# Minibinder variants against a mycothiol-dependent enzyme

Our target is a maleylpyruvate isomerase family mycothiol-dependent enzyme from Actinomycetes.

Target sequence: MKFPNEDDLRRERTRFMTMIESLTDDEFENGTTLCDGWTPRDVLAHIVGTDKLSNYLKPSGMTISRGNAAMVRGSHELSRAELTAQGWAAAEKPSIDGRMMAWLYAGDCAMHHQDVLRGLGKPHDVPAESAAAIFREGKAWRYLNAKPMRNRVIPTTPGGEPWGRGPEVRGTTEALALWMAGRRGLESELEFR

Starting binder: DKEIREFAKAFRKFLKENGLEELGFSPASFLLFIREVIKKYGKNSKYAKKILKALKKFRKYFS

Structure prediction before any mutation:
């Protein structure tokens, strides 16, 4: 059975893993990301862990927040090579859970790709299809958390569309989406009217 | 859209009933919600069918 956006998920996870392979050991193990308190290793562990529900249940005994922490802690028992192999497996053959959720999980991965590059101070240009996935997640995030937009966002790059109501905010599609999804520190990249 | 808003309300109710409001939306909480709908009510239940139909509409609206 094929789920919507499965190819997008494989593409975004492959892009993420290609970036992970490019990092020095120091960047991978000790670098910062926009996810407070997480290194690139921790972000990778999160992506691997969210691929299927059983990864949450084994370490945590059923709570989601303990599950996330346990997955990140458990990843430190693996070498970089071992964790990276798990990441490539998730990129090439997502589990049924990952495939079922691909329409959101592609954007989650693309957004975390931005979290890593921006946290390391690296170039973070993004293809239009990746920006579209990020923007889709930003919109979903607003609806699912009952946080209506107080602004109308106007993307200046491909992948998004004008969305929301109120005073205009302009920026790249991915910067707007990160801001919509609660990332801080994006305001210098945005033009508020 | 009313159906999309009702889906989001159902998800938030799930978060409240399971003590997950501070976590909010995440890949994990959303997957757990969908699995709970499928598991608890079965694919043939009236409630589960409404939620899964709303999910399809929600997904299309945000694709």
């Amino acid at each position: 059975m094929k789920f919507p956006n499965e190819d997008d998920l494989r593409r975004e996870r492959t892009r993420f893993m290609t970036m992970i392979e490019s990092l020095t050991d120091d960047e991978f193990e000790n670098g910062t990301t926009l996810c407070d308190g997480w290194t690139p290793r921790d972000v990778l562990a999160h992506i691997v862990g969210t691929d299927k529900l059983s990864n949450y249940l084994k370490p945590s005994g059923m709570t989601i927040s303990r599950g996330n922490a346990a997955m990140v802690r458990g990843s430190h028992e693996l070498s970089r090579a071992e964790l990276t192999a798990q990441g490539w497996a998730a990129a090439e053959k997502p589990s049924i859970d990952g495939r079922m959720m691909a329409w959101l999980y592609a954007g989650d991965c693309a957004m975390h790709h931005q979290d890593v590059l921006r946290g390391l101070g690296k170039p973070h240009d993004v293809p239009a299809e990746s920006a579209a996935a990020i923007f889709r997640e930003g919109k979903a995030w607003r609806y699912l958390n009952a946080k209506p937009m107080r602004n109308r966002v106007i993307p200046t790059t491909p992948g998004g569309e004008p969305w929301g109501r109120g005073p205009e905010v302009r920026g790249t599609t991915e910067a707007l989406a990160l801001w919509m999804a609660g990332r801080r520190g994006l305001e210098s990249e945005l033009e508020f009217r | 859209d009313k159906e999309i808003r009702e889906f989001a309300k159902a998800f938030r109710k799930f978060l409240k009933e399971n003590g997950l409001e501070e976590l909010g939306f995440s890949p994990a909480s959303f997957l757990l919600f969908i699995r709970e709908v499928i598991k608890k009510y079965g694919k043939n239940s009236k409630y589960a069918k409404k939620i899964l139909k709303a999910l399809k509409k929600f997904r299309k609206y945000f694709s």

Every structure and binding outcome here is computed rather than measured.

## Design 1: p.Phe58Val

All told, the p.Phe58Val variant is predicted to bind about as well as the starting binder, which remains our working design, the best so far. In binder helix 3, Phe58 rests against target Trp103, Ala140 and Leu144, whereas valine only grazes Trp103. Binder Phe62 picks up target Ala140, perhaps compensating.

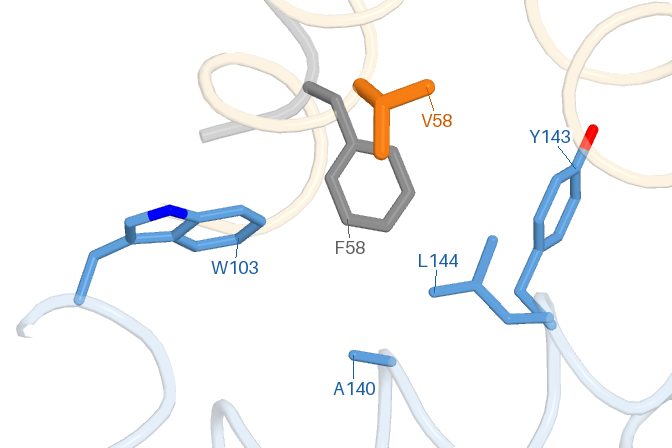
Here is p.Phe58Val, old side chain gray and new orange, with target Trp103, Ala140, Tyr143 and Leu144 in blue. Each close-up shows one of several predicted models, with close polar atoms joined by dashes; the discussion ignores those that don't recur across predictions.

## Design 2: p.Leu31Lys

Consider p.Leu31Lys, which worsens predicted binding. In binder helix 2, Leu31 nestles against target Leu53, Asp97 and Met101. The variant cannot be placed reliably, so we can only infer that this largely greasy patch disfavors a charge, despite the nearby aspartate. We keep leucine.

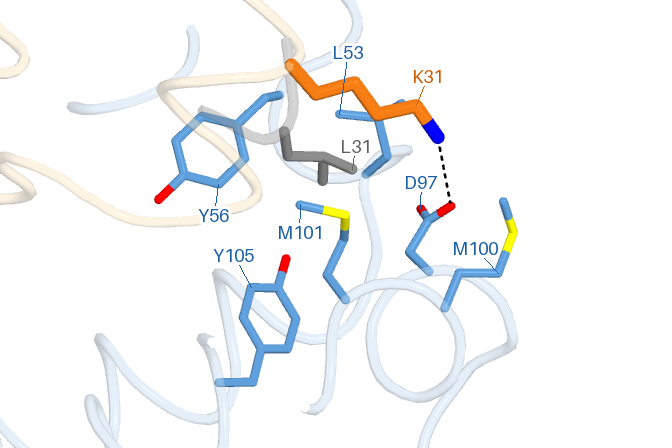
We see p.Leu31Lys among target Leu53, Asp97, Met100 and Met101.

## Design 3: p.Leu20Ile

For p.Leu20Ile, predicted affinity is similar to the working design's. Either side chain reaches from the binder's first loop to target Ile64, as we might expect of hydrophobic isomers. Binder helix 1 adds contacts with target Leu144 and Asn145, to no clear advantage, and leucine stays.

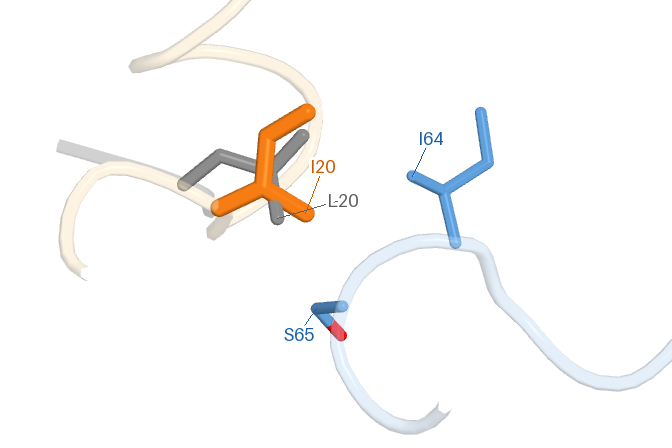
This is p.Leu20Ile near target Ile64 and Ser65, with the old binder overlaid on the new pose.

## Design 4: p.Ala8Tyr

As long as p.Ala8Tyr is included, the binder is expected to underperform the working design. Ala8, in binder helix 1, lies against target Tyr143. A large ring may not fit there, though we have no trustworthy model to check. Alanine stays.

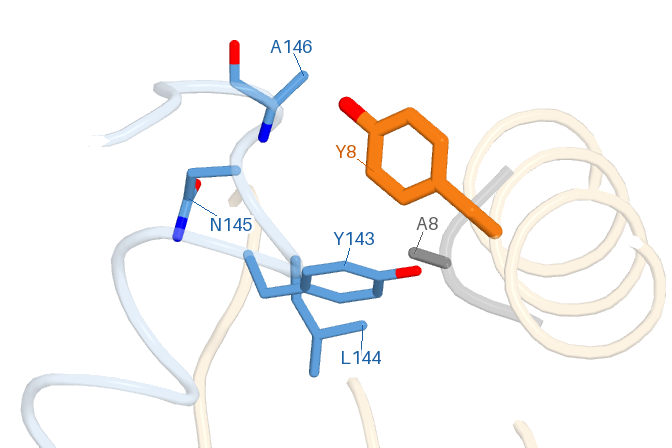
Here p.Ala8Tyr appears beside target Tyr143, Leu144, Asn145 and Ala146.

## Design 5: p.Phe25Leu + p.Arg35Lys

With p.Phe25Leu + p.Arg35Lys, the modelled complex seems more loosely bound. The binder's loop residue Phe25 meets target Leu104, Trp141 and Leu144, and its backbone hydrogen-bonds to Asn145. In binder helix 2, Arg35 touches target Leu53 and forms a salt bridge with Asp97. The variant's placement is uncertain, and we cannot blame either change alone. Neither is kept.

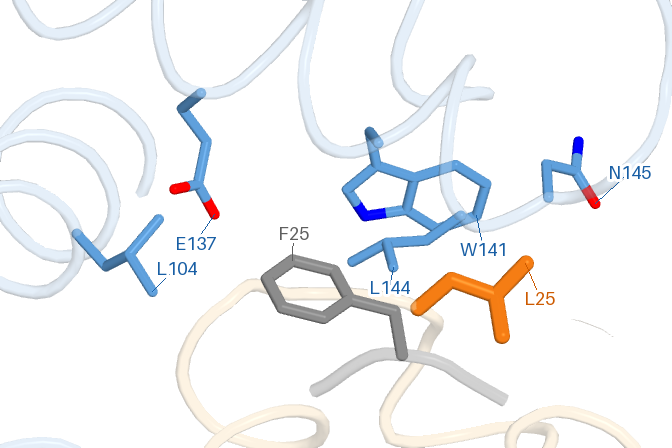
We see p.Phe25Leu with target Leu104, Trp141, Leu144 and Asn145.

## Design 6: p.Leu23Glu

All told, the p.Leu23Glu variant is predicted to bind more strongly, and becomes the working design. This binder loop position gives up target Ile64 and just brushes Asn68, a polar neighbor that may suit glutamate. Binder Phe14, Ala28 and Leu32 gain target Ile64, Thr50 and Tyr56, respectively. That repacking may outweigh binder Phe30 losing target Trp103 and binder Arg35 losing its salt bridge.

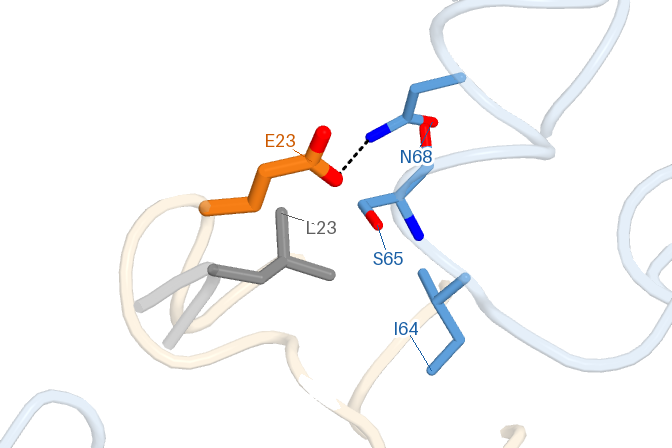
This is p.Leu23Glu beside target Ile64, Ser65 and Asn68.

## Design 7: p.Pro27Tyr

Now consider p.Pro27Tyr, which weakens computed binding. Pro27, at the start of binder helix 2, fits against target Leu104, Tyr105 and Asp108. No dependable structure emerges for the variant, but compact, rigid proline plausibly suits both this site and a helix's first turn. We keep it.

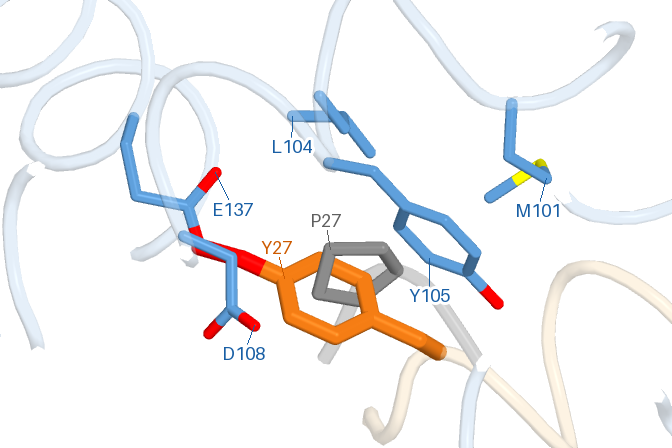
Here is p.Pro27Tyr near target Leu104, Tyr105, Asp108 and Glu137.

## Design 8: p.Phe11Tyr + p.Phe25Met

For p.Phe11Tyr + p.Phe25Met, computed affinity roughly matches the working design's. Tyr11, in binder helix 1, preserves phenylalanine's contact with target Leu144. Binder Met25 still touches target Trp141 and Leu144 but loses Leu104, Glu137, Ala140 and the hydrogen bond to Asn145. A new bond from binder Arg12 to the target's Leu144 backbone may help offset this. Neither change goes forward.

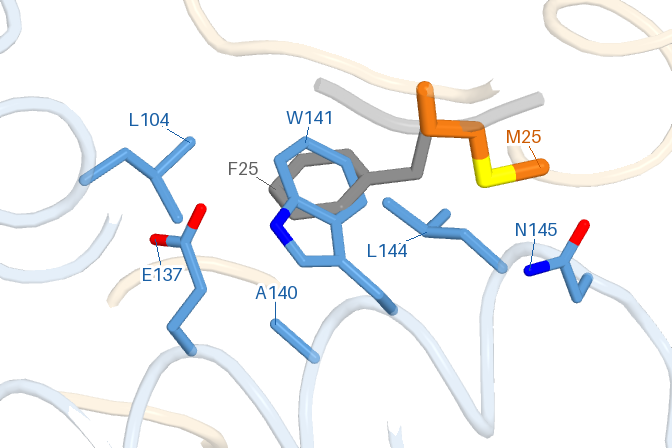
We see p.Phe25Met among target Leu104, Trp141, Leu144 and Asn145.

## Design 9: p.Phe62Ile

As long as p.Phe62Ile is included, the binder is predicted to outbind the working design by a wide margin, so we adopt it. In binder helix 3, Phe62 touches target Lys139 and Tyr143. Isoleucine reaches target Trp103, Arg136, Lys139 and Ala140, and the backbones of binder Ile62 and Ser63 hydrogen-bond to that lysine. Binder Tyr61 now meets target Tyr143 and Trp163. The smaller, branched side chain apparently lets the whole helix end settle in.

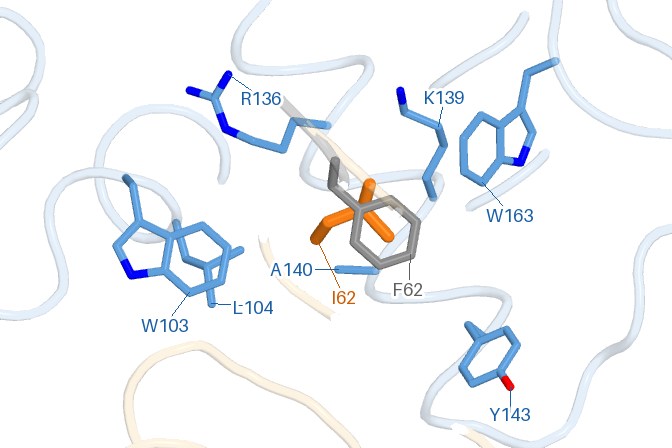
Here p.Phe62Ile appears with target Trp103, Arg136, Lys139, Ala140 and Tyr143.

## Design 10: p.Phe30Trp

With p.Phe30Trp, the predicted complex seems far more loosely bound. In binder helix 2, tryptophan retains target Leu104 and Leu144 but loses Met101, and binder Phe25 loses its hydrogen bond to target Asn145. The bigger ring may disturb the neighboring loop. We discard it.

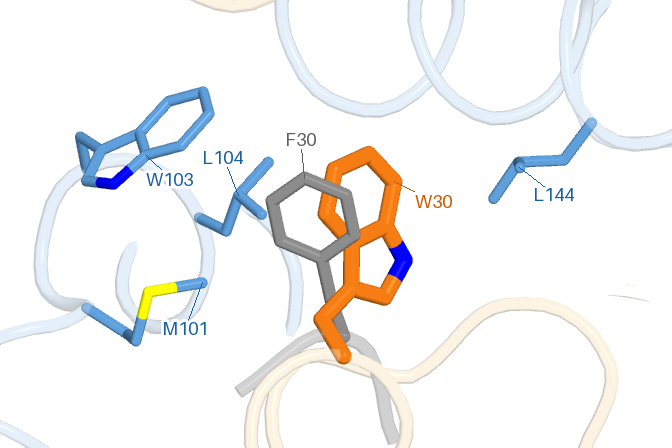
This is p.Phe30Trp with target Met101, Trp103, Leu104 and Leu144.

## Design 11: p.Pro27Trp

All told, the p.Pro27Trp variant is predicted to bind much more weakly, so proline stays. Tryptophan holds target Leu104 and Tyr105 but gives up Asp108 and Glu137. Binder Glu23 and Phe25 also shed contacts, suggesting that bulk here pries the loop away.

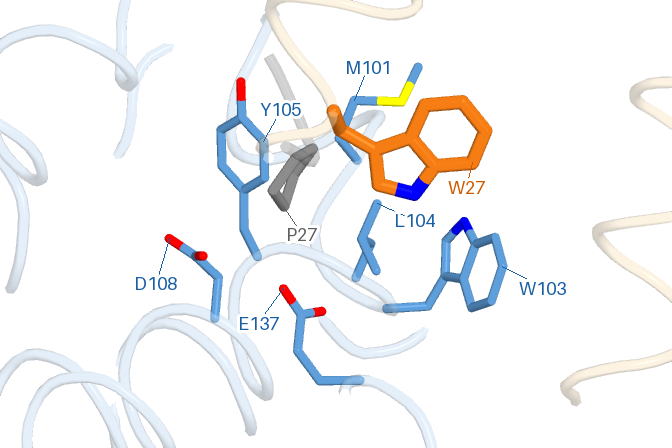
We see p.Pro27Trp near target Leu104, Tyr105, Asp108 and Glu137.

## Design 12: p.Phe25Met + p.Ser63Glu

Consider p.Phe25Met + p.Ser63Glu, which worsens modelled binding. Of phenylalanine's broad footprint, binder Met25 retains only target Trp141 and Asn145, without the hydrogen bond. At the binder's tail, Glu63 merely skims target Lys139, despite their opposite charges, and serine's backbone bond is gone. Either loss could matter, and both changes are dropped.

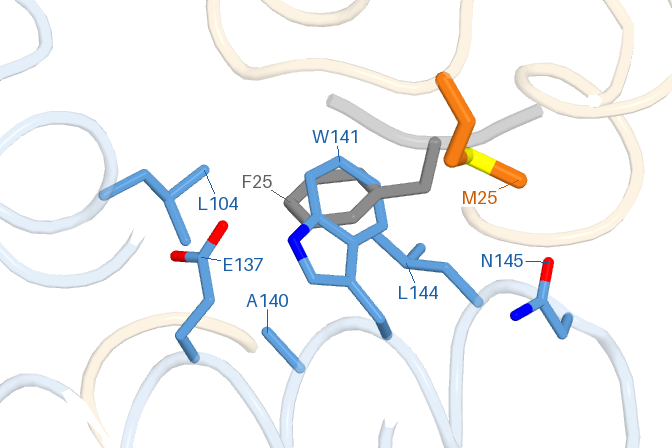
Here is p.Phe25Met beside target Glu137, Ala140, Trp141 and Asn145.

## Design 13: p.Ile4Val + p.Arg5Ile

For p.Ile4Val + p.Arg5Ile, predicted affinity is lower than the working design's. In binder helix 1, Val4 keeps isoleucine's contact with target Tyr143, and Ile5 makes a backbone hydrogen bond to that tyrosine, which arginine hardly reaches. These contacts don't explain the decline. We keep neither change.

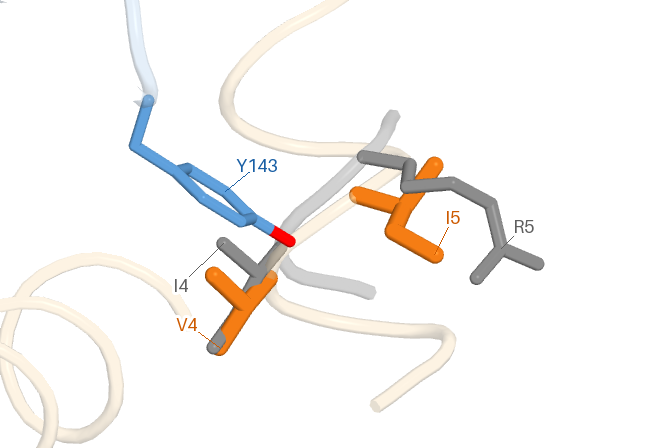
We see p.Ile4Val + p.Arg5Ile next to target Tyr143.

## Design 14: p.Pro27Tyr + p.Ile62Gln

As long as it carries p.Pro27Tyr + p.Ile62Gln, the binder is expected to fall far behind the working design. There is no reliable structure to inspect. The tyrosine is already unfavorable alone, and polar glutamine may forfeit binder Ile62's fit against target Trp103 and Ala140, though we cannot isolate its share. Both are set aside.

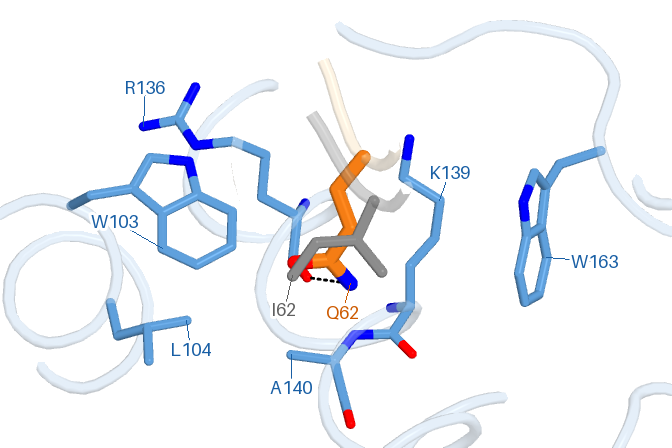
This is p.Ile62Gln among target Trp103, Arg136, Lys139 and Ala140.

## Design 15: p.Pro27Phe + p.Ala28Glu

With p.Pro27Phe + p.Ala28Glu, the modelled complex seems much more loosely bound. Binder Phe27 trades target Glu137 for Thr50, while its helix neighbor Glu28 leaves Thr50 and hydrogen-bonds to target His46. Binder Phe14 and Asn18 lose target Ile64. Crowding at position 27 would fit the earlier designs, but glutamate may contribute. Neither is kept.

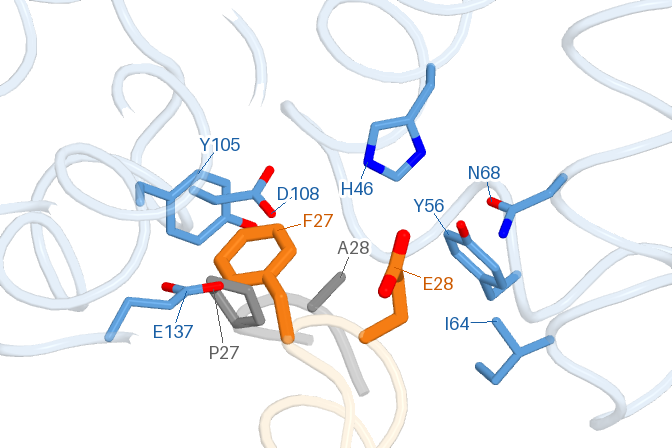
Here p.Pro27Phe + p.Ala28Glu appears with target His46, Tyr56, Ile64 and Tyr105.

## Design 16: p.Phe30Leu

All told, the p.Phe30Leu variant is predicted to bind more strongly, and becomes the working design. Binder Leu30 keeps target Met101 while giving up Leu104 and Leu144, so contacts alone don't explain the gain. Recalling tryptophan, we can infer that less bulk suits this position.

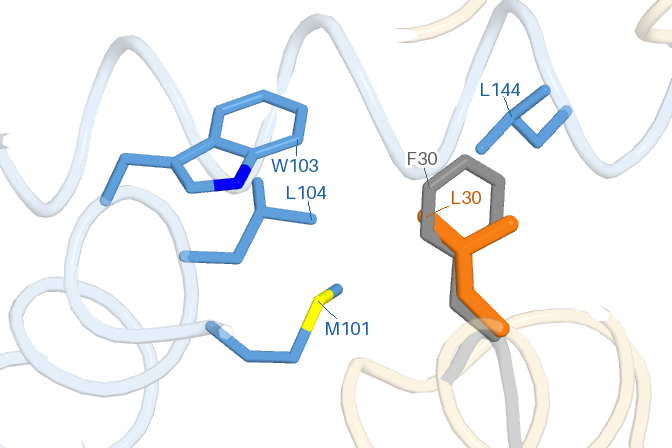
We see p.Phe30Leu with target Met101, Trp103, Leu104 and Leu144.

## Design 17: p.Ala54Gly + p.Arg59Lys

Consider p.Ala54Gly + p.Arg59Lys, which improves predicted binding. In binder helix 3, neither alanine nor glycine at 54 consistently touches the target, while Lys59 keeps arginine's contact with target Trp103 but loses Pro4. Elsewhere, binder Arg12 gains a hydrogen bond to the target's Leu144 backbone, and binder Leu32 reaches target Ile64. Those gains may help, but neither change earns the credit alone. We keep both.

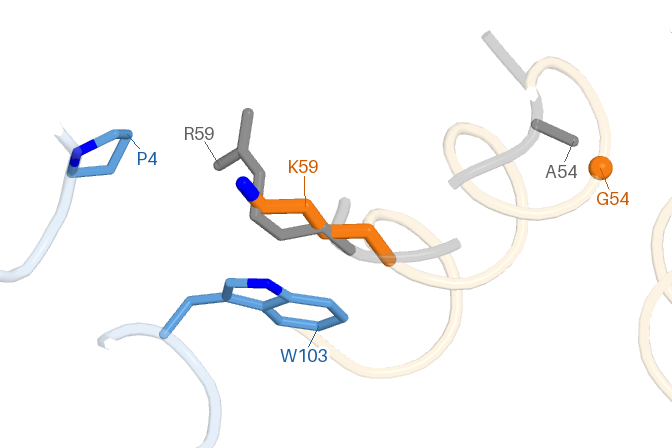
This is p.Ala54Gly + p.Arg59Lys, shown with target Pro4 and Trp103.

## Together: p.Leu23Glu + p.Phe30Leu + p.Ala54Gly + p.Arg59Lys + p.Phe62Ile

These changes give our best design overall, with a confidently modelled interface and far stronger predicted binding than the start.

Final binder: DKEIREFAKAFRKFLKENGLEEEGFSPASLLLFIREVIKKYGKNSKYAKKILKGLKKFKKYIS

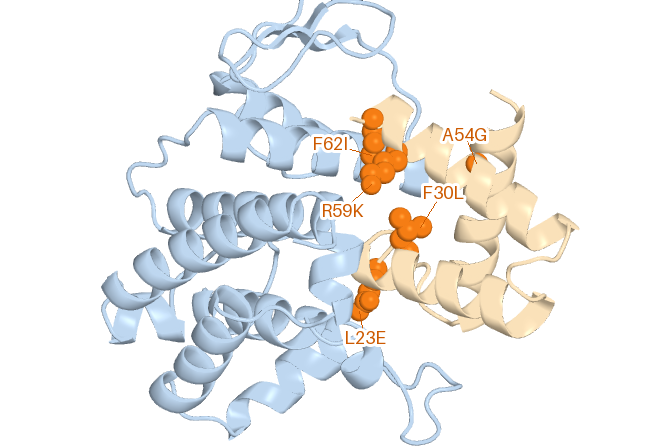
The whole final complex shows the target in pale blue, the binder in pale orange and the changed side chains as orange spheres.

So what does this target want? At the center, the predictions favor binder Phe25 spread across target Leu104, Trp141 and Leu144, compact Pro27 against target Tyr105, and leucines at binder 30 and 31 beside target Met101. Toward the edges, they favor branched, hydrophobic Ile62 on the binder by target Trp103 and Ala140, backbone hydrogen bonds to target Lys139, polar Glu23 near target Asn68, and small Ala8 against target Tyr143. Binder Gly54 and Lys59 are favored as a pair, while positions 20 and 58 tolerate the hydrophobic alternatives tried.

The predictions disfavor aromatic bulk at binder 8 and 27, tryptophan at 30 and lysine at 31, and no design replacing Phe25 comes out ahead. Overall, they favor side chains sized to their site, even when a larger one touches more of the target.